# Reading a nanobody's interface with a RidA family protein

The starting design is a nanobody that rests its CDR loops and part of its framework against helices and neighbouring loops of its target, a RidA family protein from Alphaproteobacteria.

Target sequence: MTVKLFTPPTLPKRGGYSQVCEVTSGKLILIAGQVPHDVNDKMVGEGSFEAQVEQVFRNLDAALKAAGGSMKSLVKIMNYCVASVSYEERMVYRTVRDRHVDTANPPVSTFIYVVRLAQPNWLFEMDAMAVIDG

Starting nanobody: QVQLQESGGGVVGPGGSLRLACAFSGRTDGISTMAWFRQTPGEERDFVAAILRDSGLTSYGDFVEGRFTITRDNAKNTVNLQMNFLKPEDTADYYCAAHDKSEGPKGRRYWGQGTQVTVSS

Backbone model:
Amino acid sequence: MTVKLFTPPTLPKRGGYSQVCEVTSGKLILIAGQVPHDVNDKMVGEGSFEAQVEQVFRNLDAALKAAGGSMKSLVKIMNYCVASVSYEERMVYRTVRDRHVDTANPPVSTFIYVVRLAQPNWLFEMDAMAVIDG
Amino acid sequence: QVQLQESGGGVVGPGGSLRLACAFSGRTDGISTMAWFRQTPGEERDFVAAILRDSGLTSYGDFVEGRFTITRDNAKNTVNLQMNFLKPEDTADYYCAAHDKSEGPKGRRYWGQGTQVTVSS
């Protein structure tokens, strides 16, 4: 298999992401941090973490399609949110994520809180890596 | 200030159901999320469920496995947890929580005092 996503028995099982991704071949696609702006660079979902996460995932989907892939091509996502986002809102992020990613073979994932993002009204940003059959 | 009051805890046999309720009072306009956690003695509080006040979008802890449903009534300032198919492992103190985004840069979480759920044969 070109891509193997798994959780070895030596690491804890986590809901919604894999612990390890092994890549042996394929085209590596690196995706810049996606922010809650639409194709016209208009802010979407100001003041709403849920709406911003949804737009960021739509942007990720657009980037994947442009590269010839899909959400099934994801191997890694890096999630950044600002300190004003509550723990409970972060847990609801999982519901939004699971509507977009391949939940049968989810990418590896990091989710961290940051002091700020590049613009003061952004609550969420995500970069990603994908692998597409060559 | 936000006050939370839980109700609905009790004793039930395996496979049974309970409905927990939480009423919020005081200055509630800034409440953005409502949640349930649970705790067994000697352990940290464990996430059960959350609901966004405005959209109603929900999330659940993995152990819930489709058995619990969180709902809210914004007009009454309540959040409820319907618990079905209860197992002995669900025995815990259940705590209601609310997060007020208007209090400081990170907001503030408020806790209820808890309600005991006991599942015994």

Numbering is sequential along each chain and follows no antibody scheme. The binder's CDR2 lies against target Glu50, Met91, Val92 and Thr95, while its CDR3 offers positive charges to target Glu88 and Glu89. In the framework, Phe37 and Phe47 meet target Tyr87, and Asp62 reaches target Gly15 and Arg94.

Every structure and effect here comes from a computer model's assessment of the interface, with nothing measured in a lab. Each mutant is made from the running best, and its edits are carried forward only if the prediction improves.

## CDR2 and its neighbours in CDR3

Q: Binder Ser59 touches target Met91 and Val92 and hydrogen-bonds to the Met91 backbone. What comes of changing serine 59 to histidine?

A: Predicted binding is greatly reduced. The nanobody cannot be placed reliably, perhaps because the ring has no room against the helix.

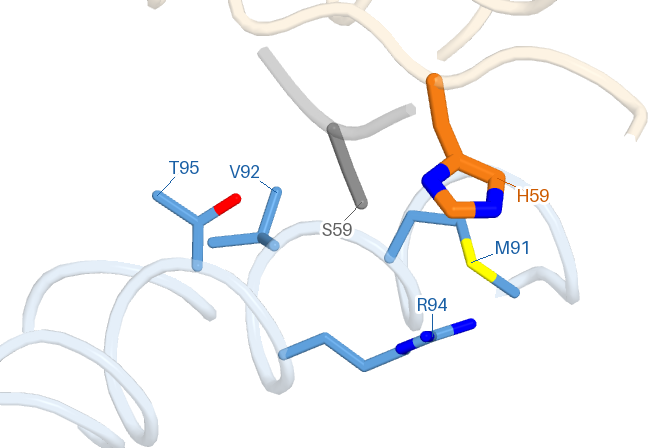
Serine 59 to histidine, with the old side chain gray, the new one orange, and target Met91, Val92, Arg94 and Thr95 blue. The close-ups each come from a single predicted structure, whose polar contacts are dashed; the text goes by what most predictions agree on, which may be fewer bonds.

Q: At the same spot, what about serine 59 to glycine?

A: Predicted binding is improved, and this becomes the running best. Gly59 only grazes target Met91, Val92 and Thr95, while binder Lys101 gains contact with target Glu89. Relief of crowding may outweigh the lost hydrogen bond.

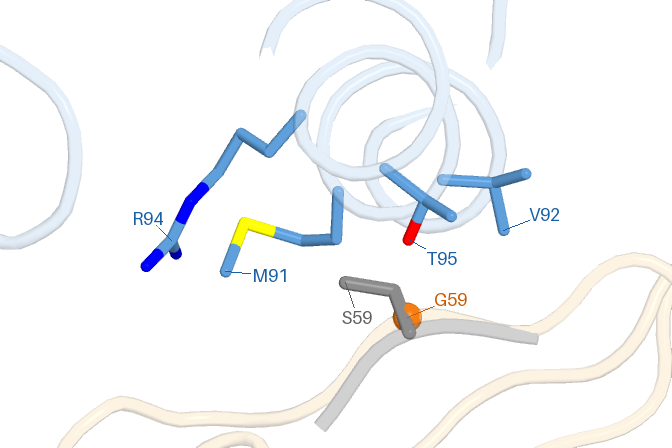
Serine 59 to glycine, beside target Met91, Val92, Arg94 and Thr95.

Q: Binder Gly59 skims the helix, and Arg109 in CDR3 forms a salt bridge with target Glu88. How does glycine 59 to leucine fare together with arginine 109 to lysine?

A: The mutant is predicted to bind far worse and has no dependable placement. Bulk at position 59 is a plausible cause, but the edits cannot be separated.

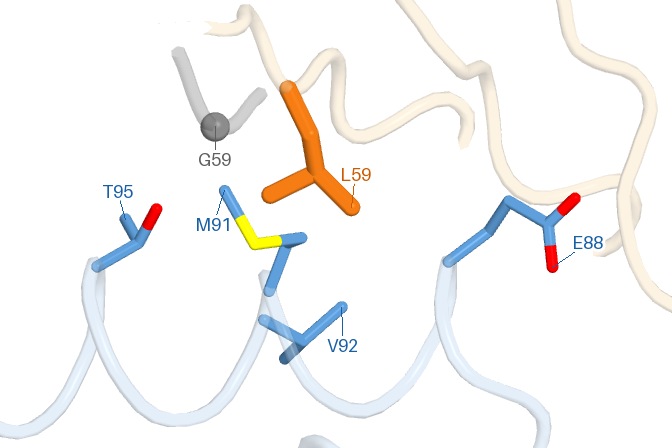
Glycine 59 to leucine, with target Glu88, Met91, Val92 and Thr95.

Q: Binder Leu57 rests against target Glu50, Val92 and Thr95. What does leucine 57 to phenylalanine do?

A: Predicted affinity decreases. The ring still meets target Glu50 and Val92 but trades Thr95 for Val96, suggesting that it fits this partly polar patch less well.

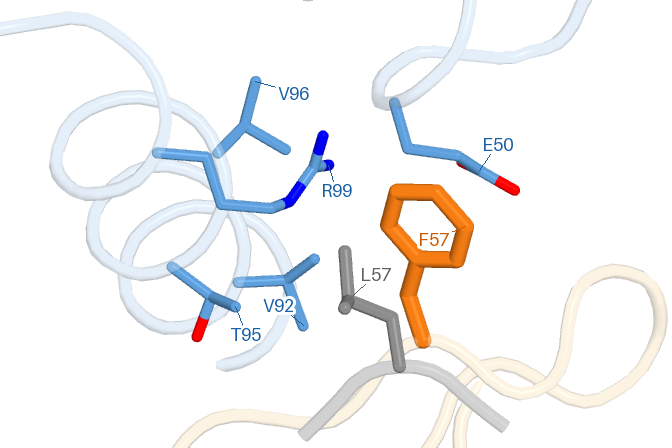
Leucine 57 to phenylalanine, with the target's Glu50, Val92, Thr95, Val96 and Arg99.

Q: Binder Leu57 covers that patch, and His99 in CDR3 touches target Ser86. What follows from leucine 57 to threonine plus histidine 99 to arginine?

A: Predicted affinity increases, and both edits join the running best. Thr57 keeps leucine's neighbours and adds a hydrogen bond to target Glu50. Binder Arg99 still touches target Ser86 and forms a salt bridge with Glu88. These polar links may outweigh losses elsewhere, including binder Phe37's contact with target Tyr87, though this mutant alone cannot divide the credit.

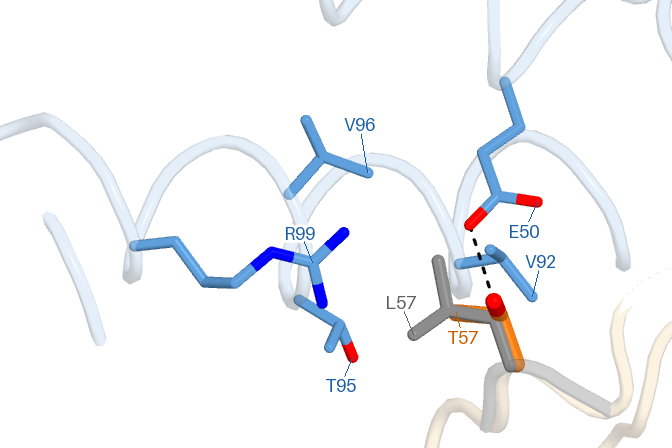
Leucine 57 to threonine, with the target's Glu50, Val92, Thr95, Val96 and Arg99.

Q: Binder Thr58 hydrogen-bonds through its backbone to target Thr95. What happens with threonine 58 to alanine?

A: The edit is predicted to be advantageous and enters the running best. The backbone bond persists, and binder Asp62 regains a hydrogen bond to the target Gly15 backbone that the previous mutant lacks. The local contacts do not explain the gain.

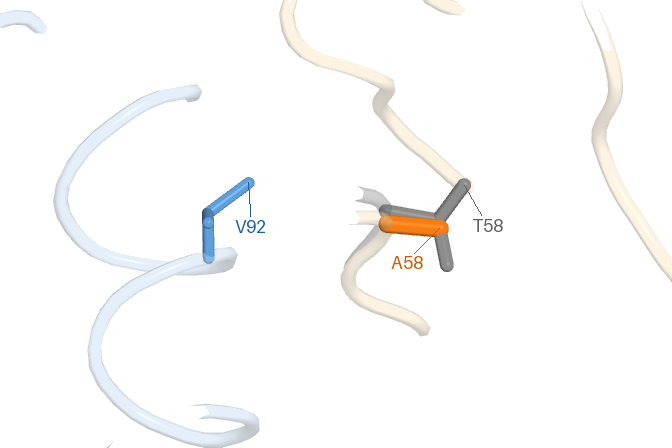
Threonine 58 to alanine, near target Val92.

## CDR3 and the target's acidic patch

Q: Binder Arg99 lies along target Ser86 and pairs with Glu88. How does arginine 99 to lysine fare?

A: Predicted binding is reduced. Lysine touches target Ser86 but misses Glu88, and binder Lys106 loses contact with target Ser84 and Ser86. Positive charge alone seems insufficient without arginine's reach and broad tip.

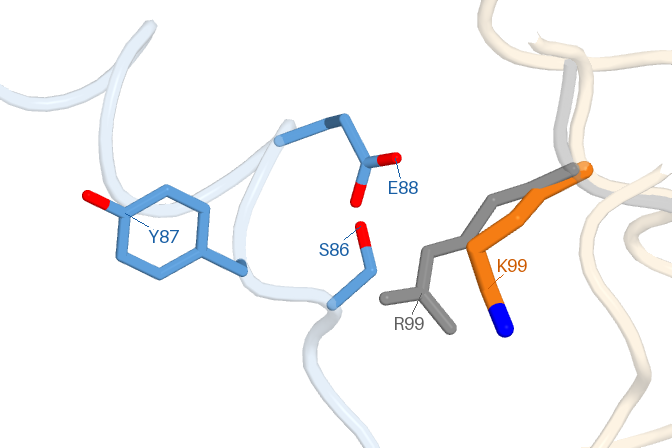
Binder arginine 99 to lysine, with target Ser86, Tyr87 and Glu88.

Q: Binder Arg109 also pairs with target Glu88. What about arginine 109 to histidine?

A: Predicted affinity decreases sharply. Histidine, usually neutral, offers a hydrogen bond in place of the salt bridge, and binder Arg99 loses its own bridge to Glu88. Leaving that target charge unbalanced is probably costly.

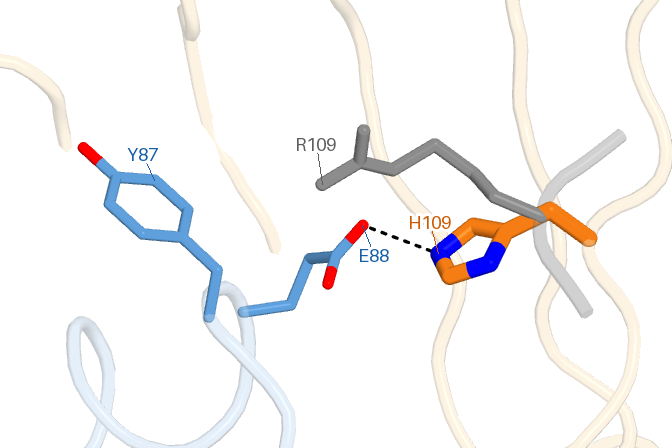
Arginine 109 to histidine, with target Tyr87 and Glu88.

Q: Binder Pro105 sits against target Ser84. What is the effect of proline 105 to tyrosine?

A: Predicted binding is essentially unchanged, so proline stays. Tyrosine spreads over target Gly47, Ser84, Val85, Glu89 and Leu123, hydrogen-bonding to Glu89 and the Phe49 backbone, while binder Asp62 loses its bond to target Gly15. A broader footprint evidently need not improve the prediction.

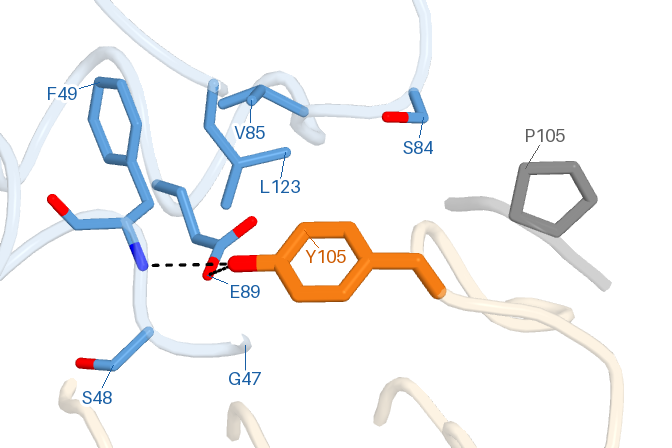
Proline 105 to tyrosine, with the old binder laid onto the new pose beside target Gly47, Ser48, Phe49, Ser84, Val85, Glu89 and Leu123.

Q: Binder Arg99 contacts target Ser86 and Glu88. What does arginine 99 to histidine, its starting residue, do?

A: This mutant is predicted to bind worse. His99 keeps only target Ser86, and binder Pro105 and Lys106 lose loop contacts. The reversal isolates arginine's contribution, which probably comes from its salt bridge.

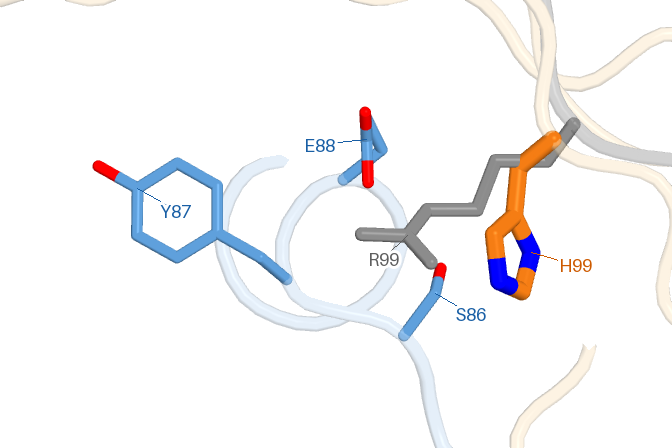
Binder arginine 99 to histidine, with target Ser86, Tyr87 and Glu88.

## CDR2 against the target's helices

Q: Binder Leu52 leans on target Glu50 and Val92, and Gly59 brushes the helix around Val92. What comes of leucine 52 to arginine with glycine 59 to arginine?

A: The pair is predicted to be severely damaging, and no trustworthy arrangement emerges. Either long, charged side chain could crowd the interface.

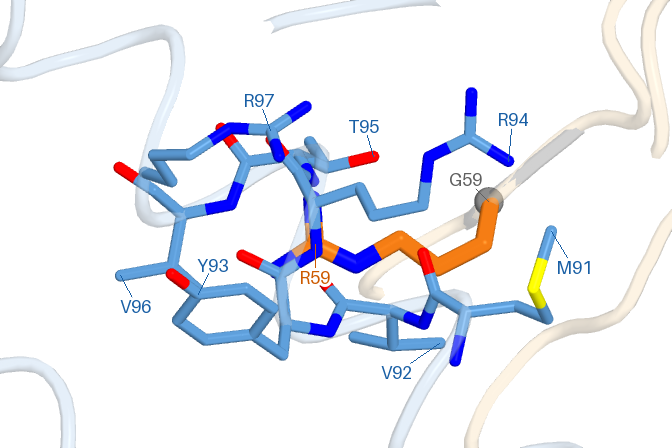
Glycine 59 to arginine, with the mutant laid onto the earlier design's pose beside target Met91 through Arg97.

Q: Binder Ser55 hydrogen-bonds to target Glu50, as the binder's Ala58 backbone does to target Thr95. How do serine 55 to aspartate and alanine 58 to aspartate fare together?

A: Predicted binding is greatly reduced. Asp58 keeps the backbone bond, but Asp55 puts a negative charge beside target Glu50, which also loses its hydrogen bond with binder Thr57. Repulsion is a likely contributor, although neither edit is tested alone.

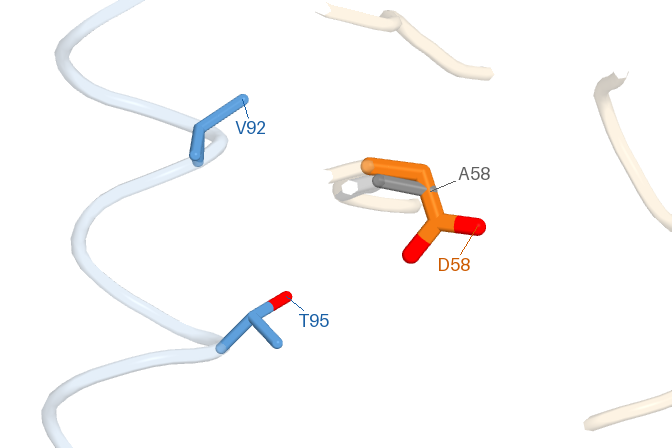
Alanine 58 to aspartate, with target Val92 and Thr95.

Q: With binder Leu52 against target Glu50 and Val92, what follows from leucine 52 to glycine?

A: Predicted affinity decreases steeply. Glycine scarcely reaches either residue, and binder Arg99 loses its close fit with target Ser86 and Glu88. Removing the hydrophobic side chain probably leaves a gap.

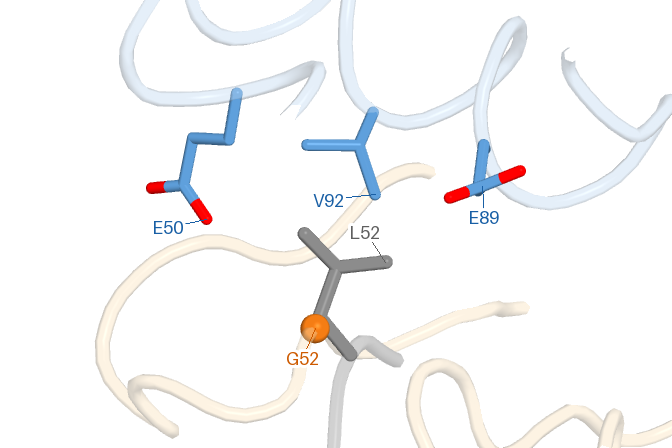
Leucine 52 to glycine, with target Glu50, Glu89 and Val92.

Q: Binder Gly59 makes only faint contact with target Met91, Val92 and Thr95. What about glycine 59 to tyrosine?

A: The mutant is predicted to bind far worse, and its placement is uncertain. As with histidine, leucine and arginine here, lack of space is the likely explanation.

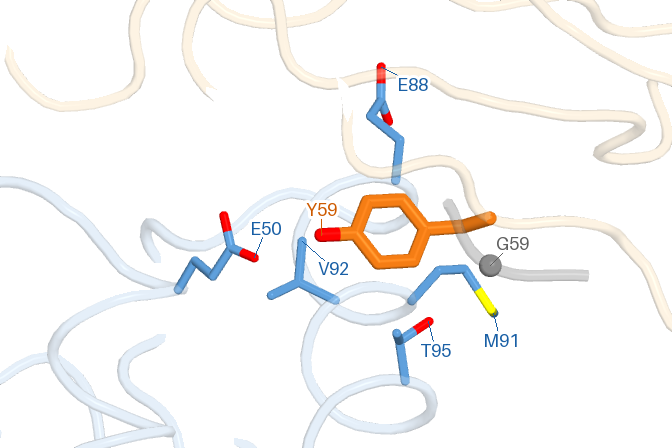
Glycine 59 to tyrosine, with target Glu50, Glu88, Met91, Val92 and Thr95.

## The charged residues of CDR3

Q: Binder Arg109 makes a salt bridge to target Glu88. What does arginine 109 to methionine do?

A: Predicted binding is reduced. Methionine hardly meets Glu88, and binder Lys106 loses contact with target Ser84 and Ser86. Length without charge appears to be a poor substitute.

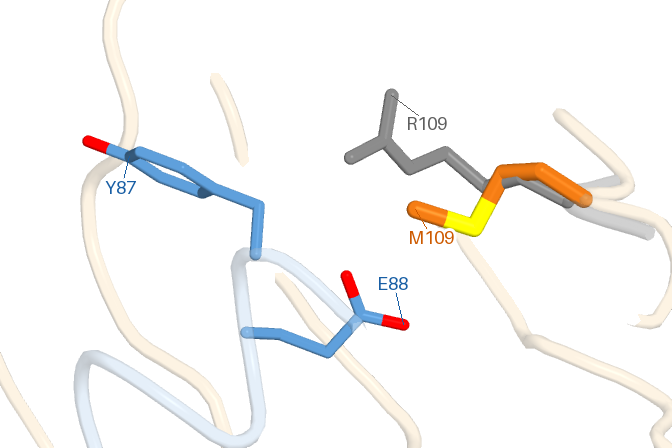
Arginine 109 to methionine, with target Tyr87 and Glu88.

Q: Binder Lys101 pairs with target Glu89 and hydrogen-bonds to the Ser84 backbone, while binder Arg109 pairs with target Glu88. What happens with lysine 101 to histidine plus arginine 109 to isoleucine?

A: Together they are predicted to be highly damaging. His101 has no lasting partner on the target, and Ile109 only grazes Glu88. The lost salt bridges probably matter, but each edit's share is unknown.

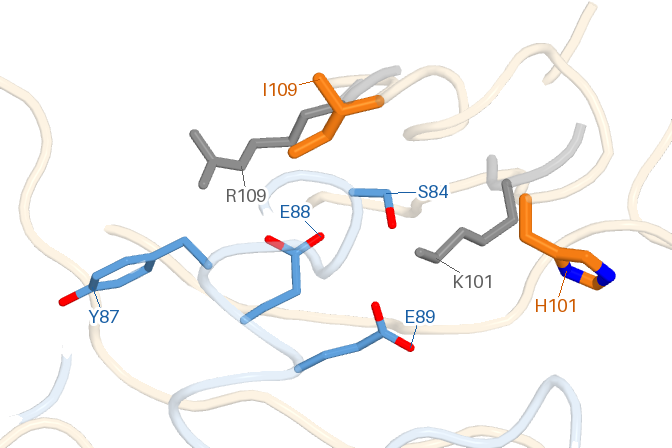
Lysine 101 to histidine and arginine 109 to isoleucine, with target Ser84, Tyr87, Glu88 and Glu89.

## CDR2 at target Val92

Q: Binder Leu52 contacts target Glu50 and Val92. How does leucine 52 to proline fare?

A: Predicted affinity decreases greatly. Proline retains only target Val92, and several CDR3 contacts disappear. Its short, rigid ring may fill the space poorly or distort CDR2.

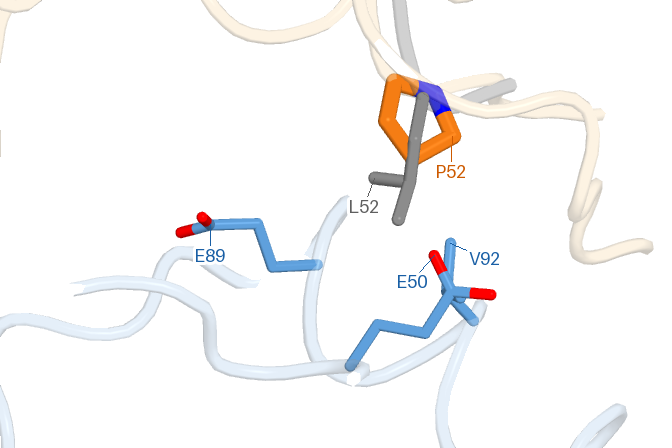
Leucine 52 to proline, with target Glu50, Glu89 and Val92.

Q: From those same leucine contacts, what comes of leucine 52 to isoleucine?

A: The edit is predicted to be tolerated, with no clear gain, so leucine stays. Like proline, isoleucine retains only target Val92, so side-chain shape or backbone freedom probably matters more here than touching Glu50.

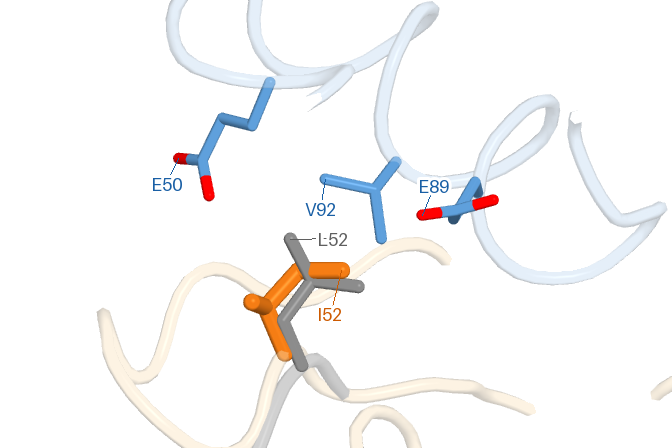
Leucine 52 to isoleucine, with target Glu50, Glu89 and Val92.

## The whole interface

The overall best design carries leucine 57 to threonine, threonine 58 to alanine, serine 59 to glycine and histidine 99 to arginine. It is predicted to bind far better than the start, and its interface is modelled with confidence.

Final nanobody: QVQLQESGGGVVGPGGSLRLACAFSGRTDGISTMAWFRQTPGEERDFVAAILRDSGTAGYGDFVEGRFTITRDNAKNTVNLQMNFLKPEDTADYYCAARDKSEGPKGRRYWGQGTQVTVSS

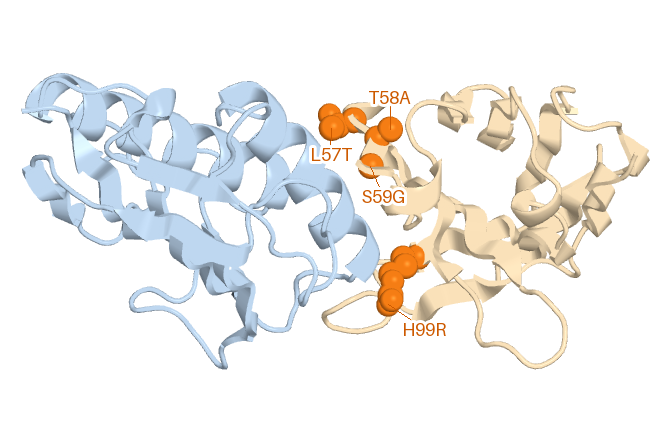
The final complex, with the target pale blue, the binder pale orange and the side chains that differ from the start as orange spheres.

In CDR3, the predictions favor positive side chains that reach the target's acidic patch: arginines at binder positions 99 and 109 for target Glu88, and probably Lys101 for target Glu89. Binder position 105 accepts proline or tyrosine.

In CDR2, they favor leucine or isoleucine at 52 against target Val92, alanine at 58, and glycine at 59, where the helix seems to leave little room. The small hydroxyl side chains of binder Ser55 and Thr57 appear to suit target Glu50, though neither is tested alone. The unedited framework adds Phe47 against target Tyr87 and Met91, and Asp62 paired with target Arg94.

The predictions argue against bulk at binder position 59, phenylalanine at 57, glycine or proline at 52, replacing the arginines at 99 and 109, and, more tentatively, negative charge beside target Glu50.